The starting design is a 63-residue minibinder that lays two helices against a cupin from Chloroflexota. Every structure here is modelled, and every verdict on binding is a computed prediction, not a measurement.

Target, possibly one domain of the protein: MAERIYDKYFLHDDRSEPKANDYTSLNSLPPFPEIASPQTYFRGAPALPGASANIGWQVFTDPVCWETIPHVHKYDEFLIFLGGELPDLCGSFDAEVDLWMGKELEKHTIDSTTVVYIPKGVWHCPLNFRVINKPVLFHALYLGPTLDAVRMEDFDEAGFDFEGPVNLRTFNIPKK

Starting design: MTSLEKTYIIMANIYAEHAGGNPKSGNFKKALAIARFVVANGSPEAREEARKILDPLEEKLAA

Along helix 1, the binder's Ile10 and Ile14 lie against the target's Trp100, Glu17 meets target Arg130, and His18 hydrogen-bonds to target Asn128. On helix 2, Ile34 and Phe37 rest on target Phe162 and Phe160, respectively. Each mutant is made from the working design, the best binder so far, and compared with it.

## Mutant 1

Is Lys6Leu/Ile14Val/Glu17Met/Lys30Ala a predicted upgrade for binding?

Result: No, a large downgrade. The model cannot place the mutant reliably. The original residues all touch the target: Lys6 at Leu105, Ile14 at Cys65, Trp100 and Asn128, Glu17 at Arg130, and Lys30 at the Glu163 backbone. With four contacts altered together, no single substitution can be blamed.

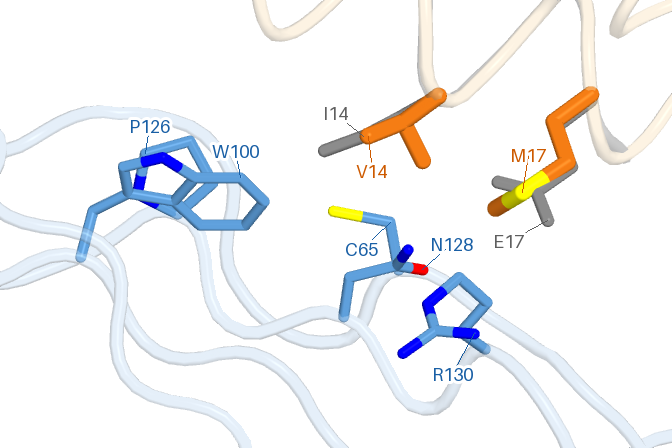
Ile14Val/Glu17Met overlaid on the earlier pose near target Trp100 and Arg130, with old side chains gray, new ones orange and target residues blue. Here and below, any dashes link polar atoms that lie close in one sampled model; the text follows the consensus of the predictions, so the two can differ.

## Mutant 2

Would switching to Tyr8Phe/Ile14Pro/Tyr15Trp/Ile34Asn improve predicted binding?

Result: No, it is a major setback, with no dependable pose. Proline may disrupt helix 1, and polar asparagine seems a poor partner for target Phe162. Changes to Tyr8, against target Phe155, and Tyr15, grazing target Thr68, could also contribute.

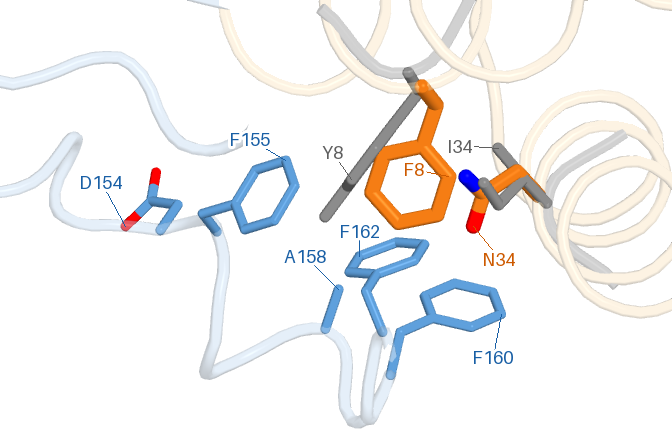
Tyr8Phe/Ile34Asn overlaid on the earlier pose near target Phe155 and Phe162.

## Mutant 3

Is Glu17Trp predicted to bind more tightly?

Result: No, far less tightly. This substitution alone leaves the pose uncertain. Glutamate's negative charge plausibly suits the target's Arg130, and both tryptophan and the earlier methionine remove that charge.

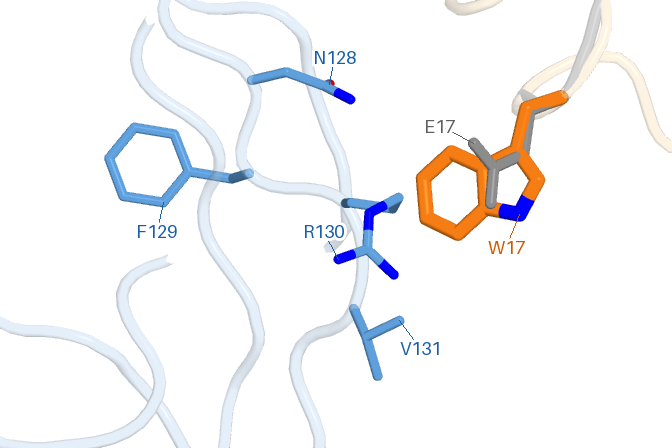
Glu17Trp overlaid on the earlier pose near target Asn128 and Arg130.

## Mutant 4

Does Thr7Trp make a worse binder in the model?

Result: No, it is predicted to bind better. Threonine reaches only target Pro70. Tryptophan spreads across target Thr68, Ile69, Pro70 and Pro126, and hydrogen-bonds to the Thr68 backbone. Its broad ring probably covers surface that threonine leaves open. Thr7Trp joins the working design, in which Leu4, Tyr8 and Phe37 now lack steady target contacts.

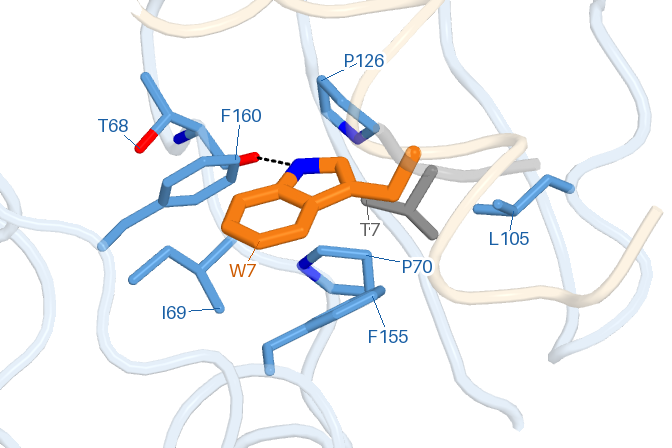
Thr7Trp beside target Thr68, Ile69, Pro70 and Pro126.

## Mutant 5

Does Tyr8Gln/Ile10Tyr/Asn27Met/Ile34Trp raise predicted binding?

Result: It doesn't; it lowers it sharply, and no convincing pose emerges. Tyr8 and Asn27 have no regular partner, and Ile34 only brushes target Phe160. Ile10 sits against target Trp100 and Leu105, so crowding by tyrosine is a possible cause, though it is not tested alone.

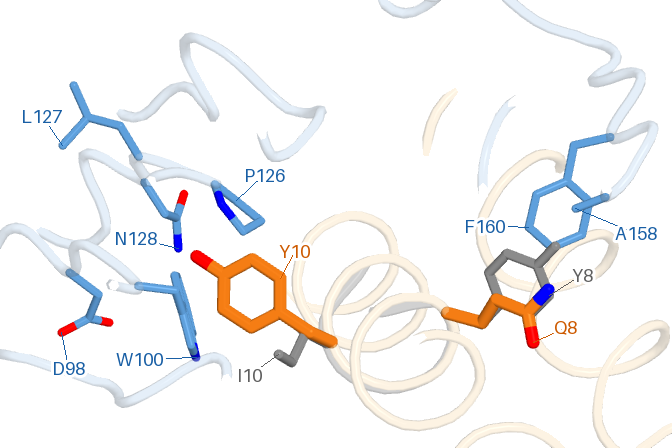
Ile10Tyr/Tyr8Gln overlaid on the earlier pose near target Trp100, Pro126 and Phe160.

## Mutant 6

What happens to predicted binding with Tyr8Ile/Met11Ala/Lys29Glu/Lys30Gly?

Result: It falls steeply, and the binder shifts. Met11 lies against target Thr68 and Pro126, whereas alanine only skims Phe171. Position 30 gives up target Phe162 for a faint touch on Val166. New contacts, Ile8 with target Phe160 and Glu29 with target Pro165, apparently cannot compensate.

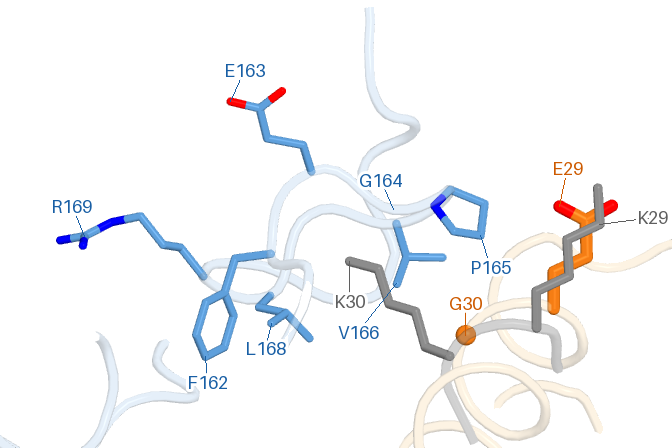
Lys30Gly/Lys29Glu beside target Phe162, Glu163, Pro165 and Val166.

## Mutant 7

Is Ala33Ser an upgrade for predicted binding?

Result: No, it is a sideways move. Neither residue holds a contact from this spot on helix 2, so the added hydroxyl seems to have no target partner. Alanine stays.

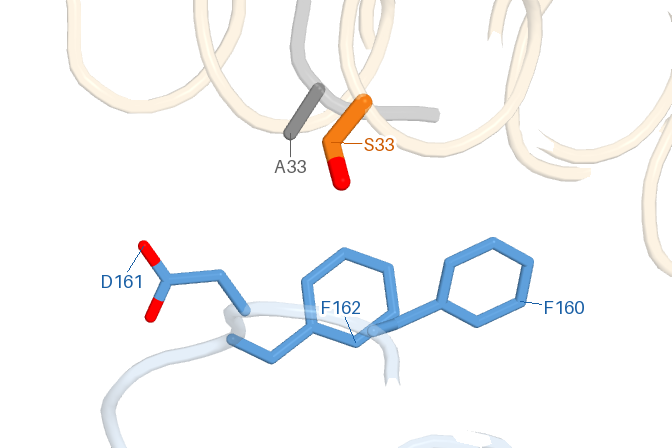
Ala33Ser near target Phe160, Asp161 and Phe162.

## Mutant 8

Would moving to Ile14Ala/His18Tyr/Lys30Tyr/Phe37Tyr be expected to improve binding?

Result: No, it is a severe setback, and the placement becomes unreliable. Alanine removes most of the side chain facing target Cys65 and Trp100. Tyrosine replaces His18, which touches target Pro63 and Val64 and hydrogen-bonds to Asn128. Either could be costly, but Lys30, against target Phe162, and the unengaged Phe37 change too.

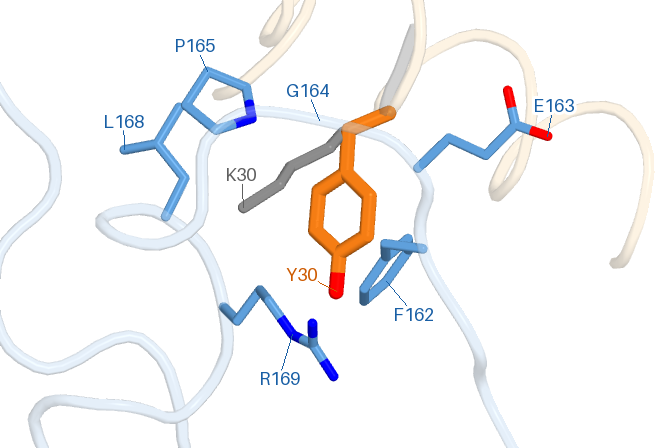
Lys30Tyr overlaid on the earlier pose near target Phe162 and Glu163.

## Mutant 9

Does Asn27Ile bind more tightly in the prediction?

Result: No, about as tightly. Neither side chain engages the target. Target Phe162 leaves the binder's Lys30 for Trp7, Tyr8 and Met11, with no evident net benefit. Asparagine is kept.

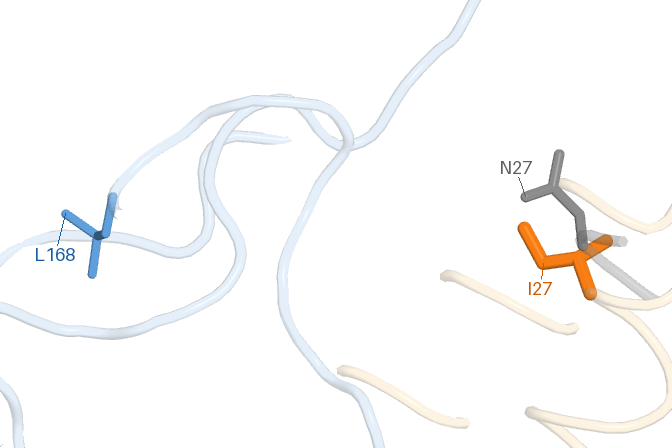
Asn27Ile near target Leu168.

## Mutant 10

Is the binder predicted to be worse after Ile10Val?

Result: No, it scores about the same. The shorter valine keeps target Trp100 and trades Leu105 for Pro126, while the binder's Ser3 picks up target Met152. Either branched, nonpolar side chain seems to suit this patch. Isoleucine remains.

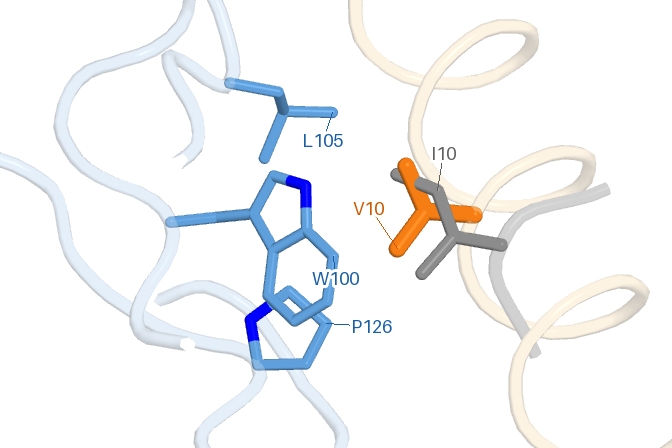
Ile10Val beside target Trp100, Leu105 and Pro126.

## Mutant 11

Does Leu4Ala/Tyr8Phe/Ile14Met/Lys30Met raise computed binding?

Result: It doesn't; it lowers it greatly, leaving no trustworthy pose. Leu4 and Tyr8 have no steady contacts to lose, which points toward Ile14, beside target Trp100, or Lys30, beside target Phe162. Every replacement of either so far accompanies a large drop, but always alongside other substitutions.

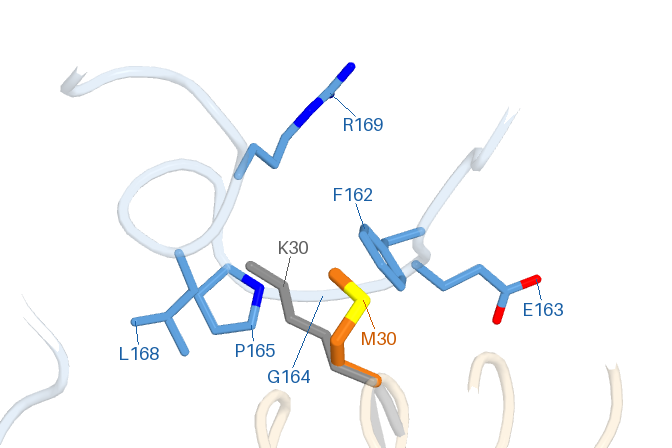
Lys30Met overlaid on the earlier pose near target Phe162 and Glu163.

## Mutant 12

What does Leu4Lys do to predicted binding?

Result: Binding increases. Leucine has no lasting contact here, whereas lysine reaches target Met152 and Glu153, and the binder's Ser3 also gains Met152. Lysine's long chain can lie along methionine, and its charge may suit the acidic Glu153 and Asp154, although no salt bridge is established. Leu4Lys is carried forward with Thr7Trp.

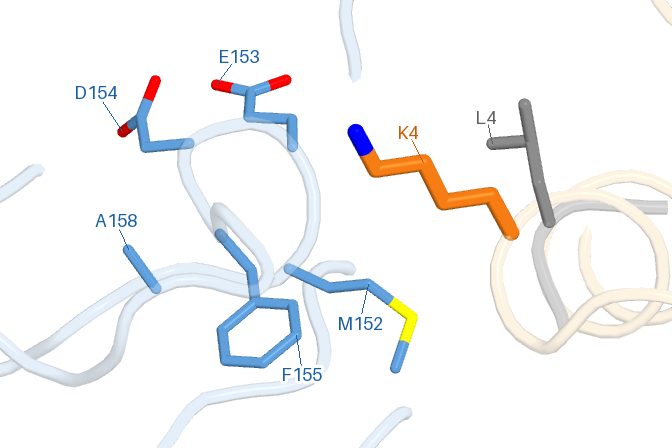
Leu4Lys beside target Met152, Glu153 and Asp154.

## Mutant 13

Is Met11Phe a predicted upgrade?

Result: No, a large downgrade. Methionine nestles among target Cys65, Thr68, Pro126 and Phe171. Phenylalanine keeps Thr68 and Pro126 and finds Leu168, but the pose moves. Despite new hydrogen bonds from the binder's Lys6 and Glu17, Trp7 loses its bond to target Thr68, and Ser3 and Lys4 lose target Met152. Taken with the earlier alanine, this suggests a site that favors methionine's length and flexibility.

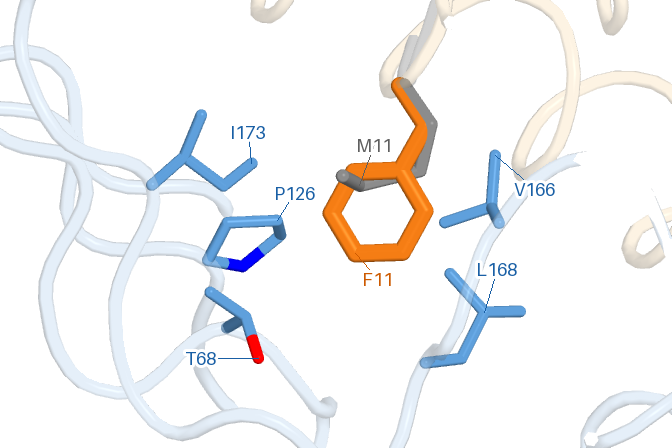
Met11Phe near target Thr68, Pro126 and Leu168, with the old binder overlaid on the new pose.

## Mutant 14

Would adopting Phe37Leu improve predicted binding?

Result: No, it is a lateral change. Phe37 by now rests on target Pro174 and Lys176, and leucine holds neither. The binder's Lys6 gains a hydrogen bond to the target's Glu104 backbone. That may offset the loss, or the ring may simply contribute little. Phenylalanine stays.

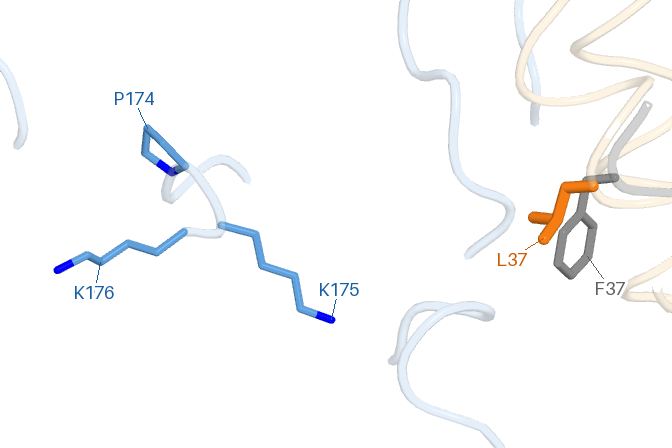
Phe37Leu near target Pro174, Lys175 and Lys176.

## Mutant 15

With Lys4 in place, is Ile10Val expected to bind more tightly?

Result: No, about as tightly. Valine again keeps target Trp100 and exchanges Leu105 for Pro126. The binder's Ser3 and Lys6 gain contacts with target Lys103 and Leu105, respectively, while Tyr15 loses target Phe171. The changes appear to balance, and isoleucine is retained.

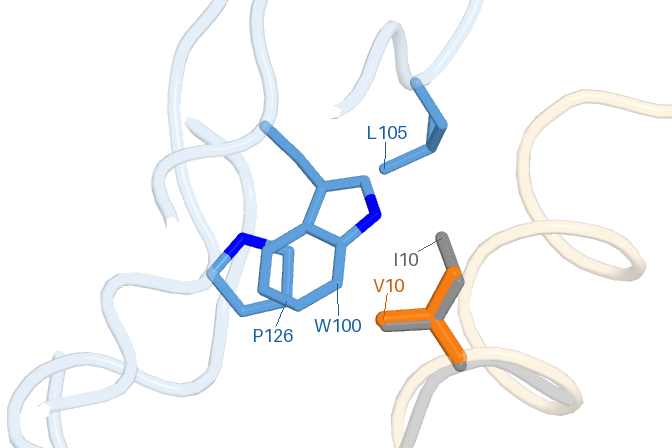
Ile10Val beside target Trp100, Leu105 and Pro126.

## Mutant 16

Does Ile9Val/Gly20Lys/Gly26Glu/Asn27Tyr make a worse binder in the model?

Result: No, it is predicted to bind better. None of the old residues contacts the target steadily, and of the new ones only Tyr27, on helix 2, grazes target Glu34 and Val64. Elsewhere, the binder's Lys6 settles against target Leu105 and hydrogen-bonds to the Glu104 and Leu105 backbones. Replacing two glycines might stiffen the binder, but the contacts do not single out a cause. All four substitutions are kept.

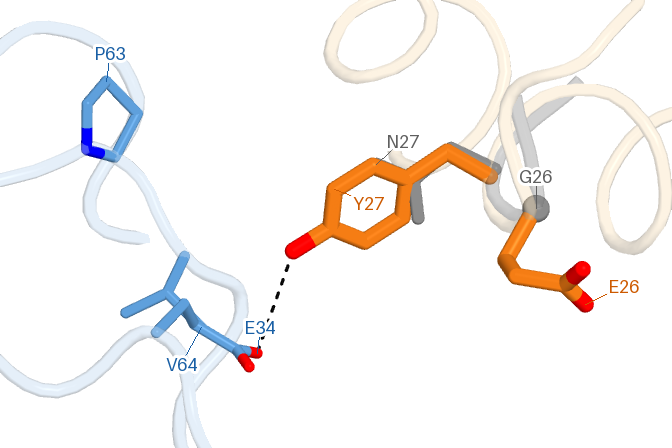
Asn27Tyr/Gly26Glu near target Glu34, Pro63 and Val64.

## What the target favors

The best design overall carries Leu4Lys/Thr7Trp/Ile9Val/Gly20Lys/Gly26Glu/Asn27Tyr. It has a confidently modelled interface and is predicted to bind far better than the start.

Final design: MTSKEKWYVIMANIYAEHAKGNPKSEYFKKALAIARFVVANGSPEAREEARKILDPLEEKLAA

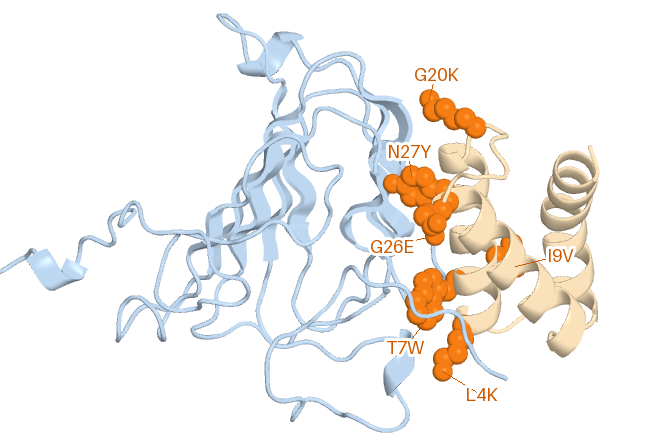
The final complex, with the target pale blue, the binder pale orange and side chains that differ from the start as orange spheres.

The predictions favor an interface carried mainly by helix 1. They favor tryptophan at position 7, covering the target's Thr68 to Pro70 loop and bonding to its backbone, and lysine at 4, beside target Met152. Position 11 does best with flexible methionine, and 17 with glutamate facing target Arg130. Position 10 accepts isoleucine or valine against target Trp100. Keeping Ile14 in the same nonpolar patch and His18 bonded to target Asn128 looks prudent, though neither is tested alone. Ser3 and Lys6 add hydrogen bonds to the target backbone from Lys103 to Leu105.

Helix 2 ends up against target residues between Phe171 and Lys175 and appears more forgiving, with single substitutions at 27, 33 and 37 changing little. The predictions argue against phenylalanine at 11, tryptophan at 17, and replacing several contact residues at once.